Engineer: How does a small binder grip a helical surface where leucines and exposed glycines lie among charged side chains? The target is an FAD-dependent monooxygenase from Actinomycetes, possibly just one domain.

Target: MLLAGDAAHVHSPIGGQGLNLGLQDAMNLGWKLGLVVRGAAPESLLDTYTAERHPVGERVLRDTRAQVALMRPGPQVAALREVLAETLEIPAAKRHFIAMGNGTDIDYAPDSAHPLVGRFAPLQPVEREGRPLLMAGSEKIRDVVTGHTDRVRVVETAADPAFLLRPDGYVAWAASDGEVAGLAEALTLVAGP

Starting binder, 63 residues: SYEINFRLQRKLLKEVFNKDGSPEEIKKDVEERLKKLIEKGDRSKKDILEIYFYKALLIFLNN

Computed backbone of the complex, before any changes:
Amino acid sequence: MLLAGDAAHVHSPIGGQGLNLGLQDAMNLGWKLGLVVRGAAPESLLDTYTAERHPVGERVLRDTRAQVALMRPGPQVAALREVLAETLEIPAAKRHFIAMGNGTDIDYAPDSAHPLVGRFAPLQPVEREGRPLLMAGSEKIRDVVTGHTDRVRVVETAADPAFLLRPDGYVAWAASDGEVAGLAEALTLVAGP
Amino acid sequence: SYEINFRLQRKLLKEVFNKDGSPEEIKKDVEERLKKLIEKGDRSKKDILEIYFYKALLIFLNN
Repeated sequence: MLLAGDAAHVHSPIGGQGLNLGLQDAMNLGWKLGLVVRGAAPESLLDTYTAERHPVGERVLRDTRAQVALMRPGPQVAALREVLAETLEIPAAKRHFIAMGNGTDIDYAPDSAHPLVGRFAPLQPVEREGRPLLMAGSEKIRDVVTGHTDRVRVVETAADPAFLLRPDGYVAWAASDGEVAGLAEALTLVAGP
Repeated sequence: SYEINFRLQRKLLKEVFNKDGSPEEIKKDVEERLKKLIEKGDRSKKDILEIYFYKALLIFLNN
């Protein structure tokens, strides 16, 4: 079970994940359905809700079954818990376990060229009221986003890489050095034409 | 459990889509559904998950 500090975290502890998963599912489905209802995206966008969220749910079920097994009484499971506790003192193993528990290992686009794409971005100190967020500063990027500024929150920054967040906080697009390849397509995906 | 949550959200998606209404009519229906759940005195875990879904959906219907 997660420690008390982790239970107060933004991401749910392992034992209480049902409500946190529901919020994550609602955010994933909500922005996609919003675009479809407004005619800004094809109904096929909704297929990505199942494609993205079903594997997350399967992994959570697997992890929950493992937790239940580890909570059983008896000397065999007690020995297993001791061995696992020793393994978790290895820093890489501990980091992996923490990432699994707080969802930072979720990747909706594992085949993407940029390692950020498909992953959750840390909270940005920007009010966006559920809009997509573009963090960028190059003139080329501003030119591409011009037709979307009514629906996409744009924050000017010199930071690299530039990136576009989906309404649910996952990275839809990222690039370094002022590159713009794929940005127009990503803007259409997250905000409509 | 997650299976119940997934099935619930898929069902609610289908109910919202099957309303052949304008986006504004769909928004109004979702607002009424949310109001009924909030006014319900004894809320189950399933009710709480529905509330999350409707609140999230309303955020994005306003975009």

Analyst: It has to cover nonpolar patches without stranding polar groups away from water. Every structure and binding outcome here is a prediction, not a measurement.

Engineer: Is R10L likely to strengthen binding?

Analyst: No, it probably weakens it. Neither design settles into a reliable pose, so contacts cannot say why. The start remains the reference, our best design so far.

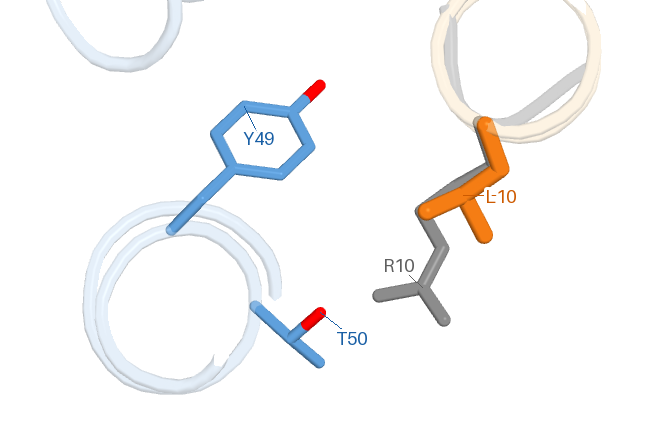
R10L near target Tyr49 and Thr50, with the old side chain gray, the new one orange and target residues blue. Dashes in these pictures mark polar contacts in a single prediction; the text follows the consensus of the predictions, so the two can differ.

Engineer: Is E3F/F60Q predicted to bind more strongly?

Analyst: Yes, and it becomes the reference. A defined pose emerges: binder Gln60, in helix 3, rests against target Trp31 and Gly34 and hydrogen-bonds to the Gly130 backbone, while its own backbone bonds to Arg38. Binder Phe3 has no consistent partner. Neither mutation can take sole credit.

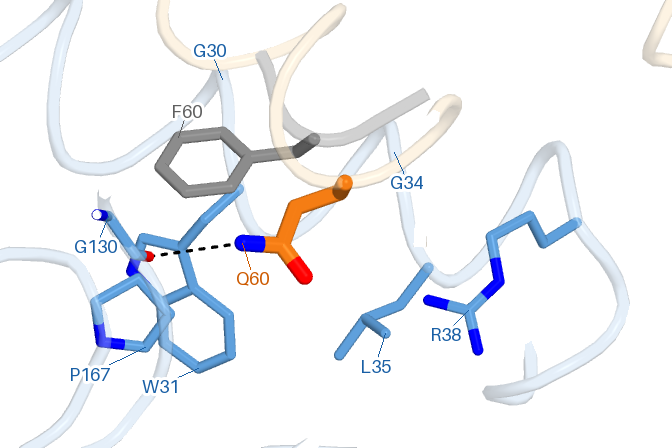
F60Q with target Trp31, Gly34, Arg38 and Gly130.

Engineer: How does L61M compare with the reference?

Analyst: Its predicted affinity falls far short. Binder Leu61 lies against target Val37, and with methionine the pose becomes uncertain. Branched leucine may fit there better than a flexible chain.

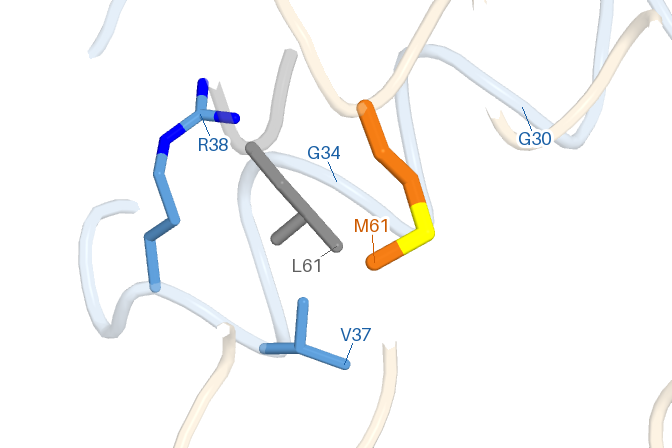
L61M near target Gly34, Val37 and Arg38.

Engineer: If built, would L13S beat the reference?

Analyst: Most likely, by a wide margin, so it carries forward. In helix 1, binder Leu13 touches target Leu33, whereas Ser13 meets Leu29. Binder Phe3 now reaches target Gly57 and Glu58, and the Phe6 backbone bonds to target Tyr49. The smaller side chain probably lets the helix settle closer.

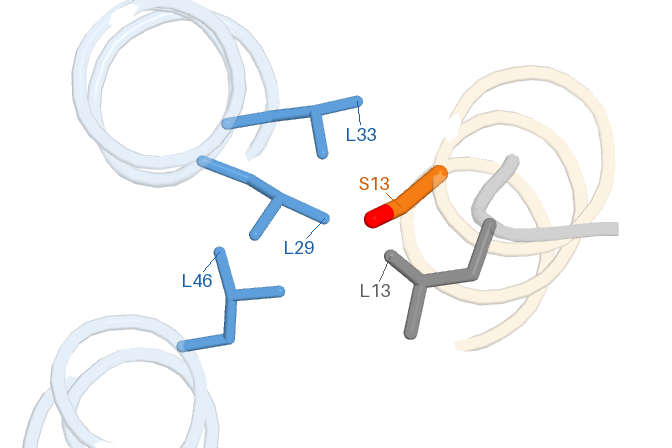
L13S with target Leu29, Leu33 and Leu46.

Engineer: What is the verdict on A56V?

Analyst: Unfavourable; predicted binding goes down. Binder Ala56 sits over target Gly30, but valine meets Met27 instead. Despite new hydrogen bonds from binder Gln9 and Arg10, binder Phe53 leaves Gly30 and Phe6 loses its Tyr49 bond. The extra bulk may hold the helices apart.

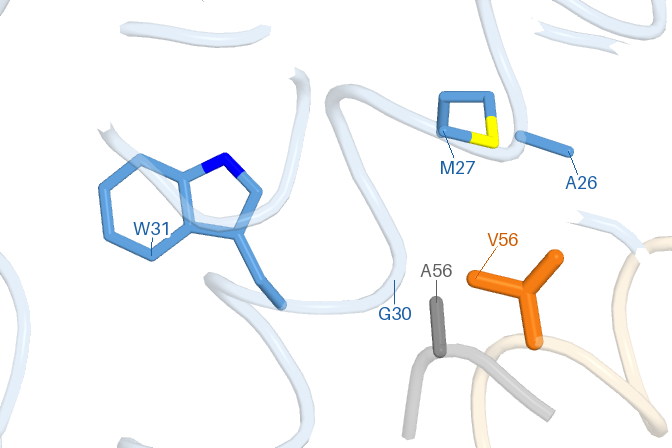
A56V with target Met27 and Gly30.

Engineer: Is S13T/V16E an improvement or a regression?

Analyst: A large predicted regression. Binder Ser13 and Val16 touch target Leu29 and Leu33 respectively, and neither replacement keeps a stable contact. Binder Phe3 also leaves target Gly57 and Glu58. Crowding at 13 or charge beside a leucine could be responsible.

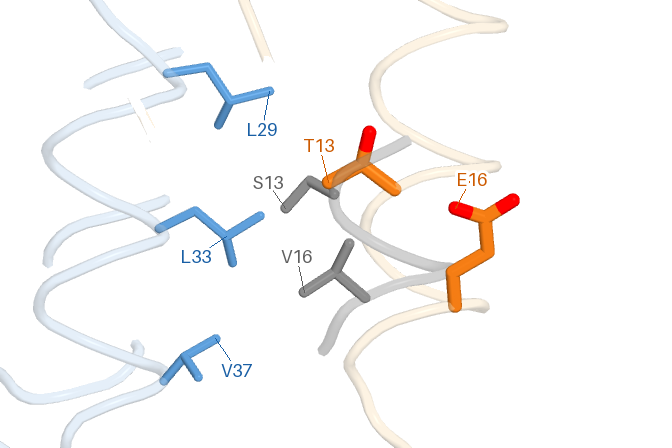
S13T/V16E with target Leu29, Leu33 and Val37.

Engineer: Is F3M/I48Y likely to help binding?

Analyst: No, it probably weakens it greatly. Binder Phe3 spans target His54, Gly57, Glu58 and Leu61; methionine keeps only Leu61. Binder Ile48 grazes target Leu23, while tyrosine finds no lasting partner, and nearby helix 3 contacts disappear. Losing the ring may matter, but this step cannot separate the mutations.

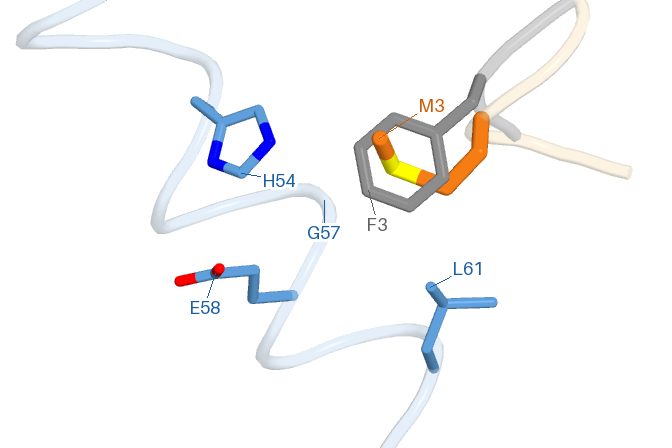
F3M with target His54, Gly57, Glu58 and Leu61.

Engineer: Is V16D/A56V predicted to bind more strongly?

Analyst: No, far more weakly. Binder Asp16 gives up valine's contact with target Leu33, Val56 touches target Met27 as well as Gly30, and the pose moves. A56V alone costs less, suggesting that a carboxylate beside Leu33 adds to the damage.

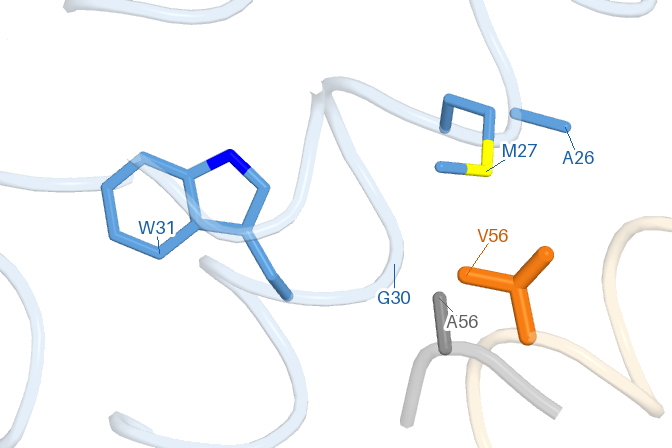
A56V with target Ala26, Met27, Gly30 and Trp31.

Engineer: How does F6R/R10K compare?

Analyst: It falls far below the reference in predicted affinity. Binder Phe6 nestles among target Tyr49, Thr50, Arg53 and His54, and binder Arg10 touches Tyr49. Neither replacement holds onto the target. An arginine at 6 could be repelled by Arg53, though the lysine's share is unresolved.

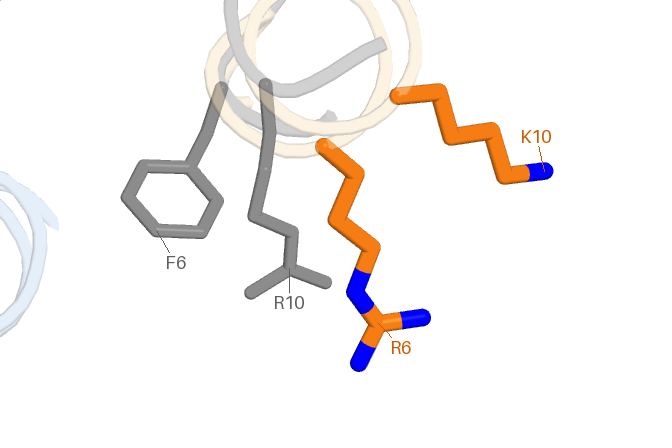
F6R/R10K, with the old binder laid onto the new pose and no target residue close enough to draw.

Engineer: Would A56L/I59Q beat the reference?

Analyst: Probably not; it would fall far short. Binder Leu56 trades alanine's seat on target Gly30 for Ala26 and Met27. Position 59 moves from target Gly130 to Glu129, where glutamine bonds to the backbone, but binder Phe17 loses target Leu33. Bulk at 56 is again a suspect, although not isolated here.

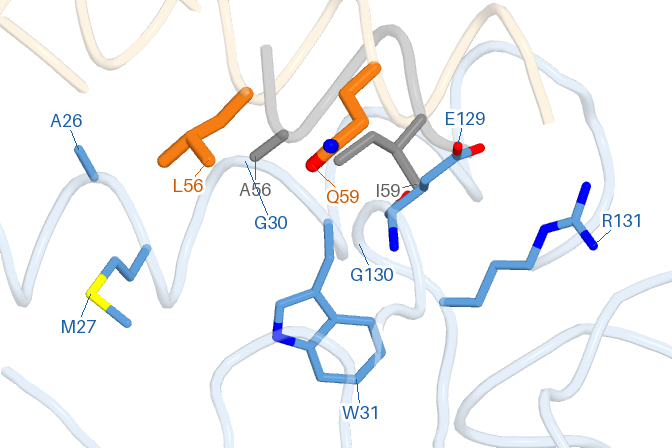
A56L/I59Q with target Ala26, Met27, Gly30, Glu129 and Gly130.

Engineer: What is the verdict on F6N?

Analyst: Strongly unfavourable in the prediction. Binder Asn6 only brushes target Asp25 and Tyr49, abandoning the ring's wider footprint, and binder Phe3 loses target His54, Gly57 and Glu58. With asparagine failing as well as arginine, a broad nonpolar face seems to be what this spot needs.

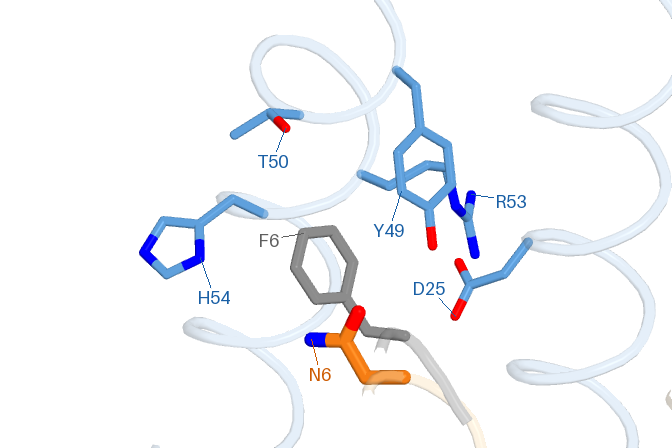
F6N with target Asp25, Tyr49, Thr50, Arg53 and His54.

Engineer: Is F3E an improvement or a regression?

Analyst: A large predicted regression. Restoring the binder's original glutamate removes the ring's contacts from target His54 to Leu61, and binder Phe6 loses target Arg53. This isolates the value of Phe3 in the current reference. It plausibly anchors helix 1, whereas glutamate covers little and may repel target Glu58.

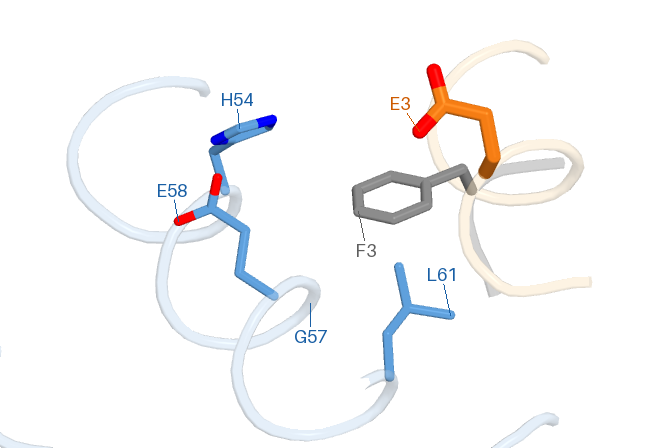
F3E with target His54, Gly57, Glu58 and Leu61.

Engineer: Is N5S likely to strengthen binding?

Analyst: Yes, likely, and it becomes the reference. Binder Asn5 simply leans on target Gly22. Serine keeps that contact and hydrogen-bonds to the Gly22 backbone and Asp25. The binder's Phe6 backbone also bonds to Asp25, though Phe3 loses target Leu61. A short hydroxyl side chain seems to suit this polar spot.

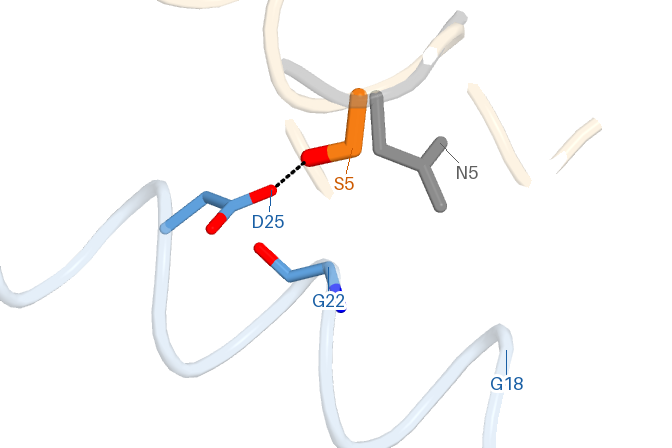
N5S with target Gly18, Gly22 and Asp25.

Engineer: Is Q9V/K45M predicted to bind more strongly?

Analyst: Yes, and both mutations carry forward. Binder Val9 keeps glutamine's contacts with target Asp25, Ala26 and Tyr49 and adds Leu29. Binder Met45, like the lysine, meets target Leu19. Binder Tyr2 gains a hydrogen bond to Asp25 but loses one to target Thr64, and Ser5 leaves Gly22. Nonpolar side chains plausibly suit these leucines, but either mutation could supply the gain.

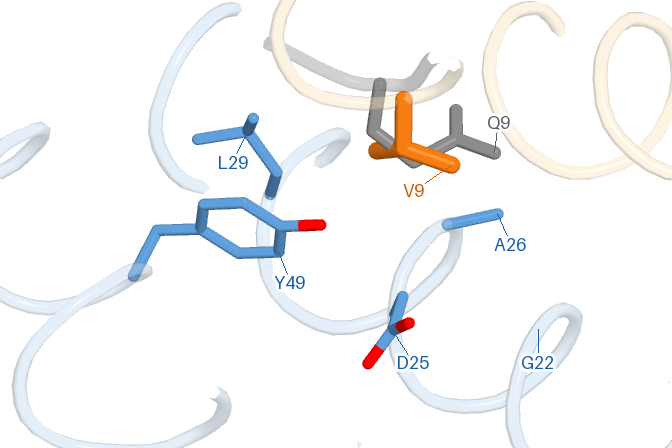
Q9V with target Asp25, Ala26, Leu29 and Tyr49.

Engineer: How does R10K/V16I compare?

Analyst: Its predicted affinity closely matches the reference, which stays. Binder Arg10 skims target Leu29, Tyr49 and Thr50, while lysine lies against Tyr49 and hydrogen-bonds to Thr50. Binder Ile16 touches target Leu33 just as valine does. Both swaps preserve the chemistry, and the new bond brings no net gain.

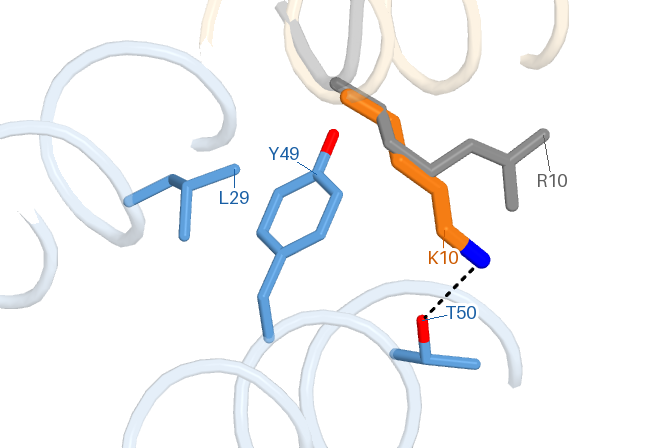
R10K with target Leu29, Tyr49 and Thr50.

Engineer: Which design is best overall?

Analyst: The one carrying E3F/N5S/Q9V/L13S/K45M/F60Q. It is predicted to bind far better than the start, with a confidently modelled interface.

Final binder: SYFISFRLVRKLSKEVFNKDGSPEEIKKDVEERLKKLIEKGDRSMKDILEIYFYKALLIQLNN

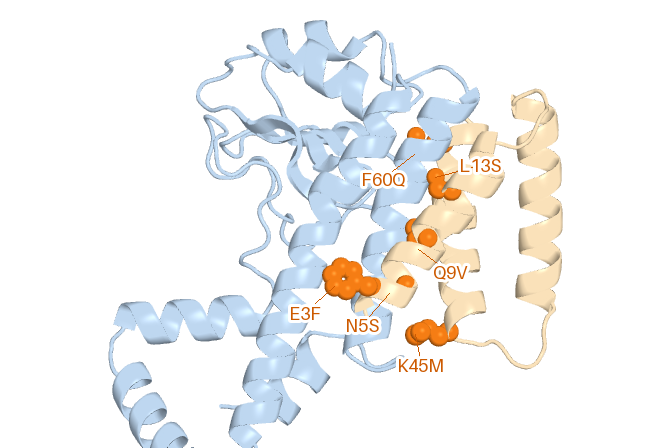
The final complex, with the target pale blue, the binder pale orange and side chains that differ from the start as orange spheres.

Engineer: So what does this target want from a binder?

Analyst: In binder helix 1, the predictions favour aromatic rings at 3 and 6, covering the target from Tyr49 to Leu61. They favour serine at 13 by target Leu29, and valine or isoleucine at 16 against Leu33. Serine is preferred to asparagine at 5, although its Gly22 bond does not persist. Binder Tyr2 bonds to target Asp25, and position 10 accommodates arginine or lysine.

In helix 3, they favour alanine at 56 over target Gly30 and leucine at 61 against Val37. Binder Gln60 by target Trp31, Met45 by Leu19 and helix 1's Val9 by Leu29 all belong to favoured pairs. Binder Phe17, Phe53 and Leu57 surround target Leu33, but are untested.

The predictions argue against polar replacements for the rings at 3 and 6, acids at 16, bulk at 13 or 56, and methionine at 61. Extra hydrogen bonds do not appear to make up for losing close nonpolar fit.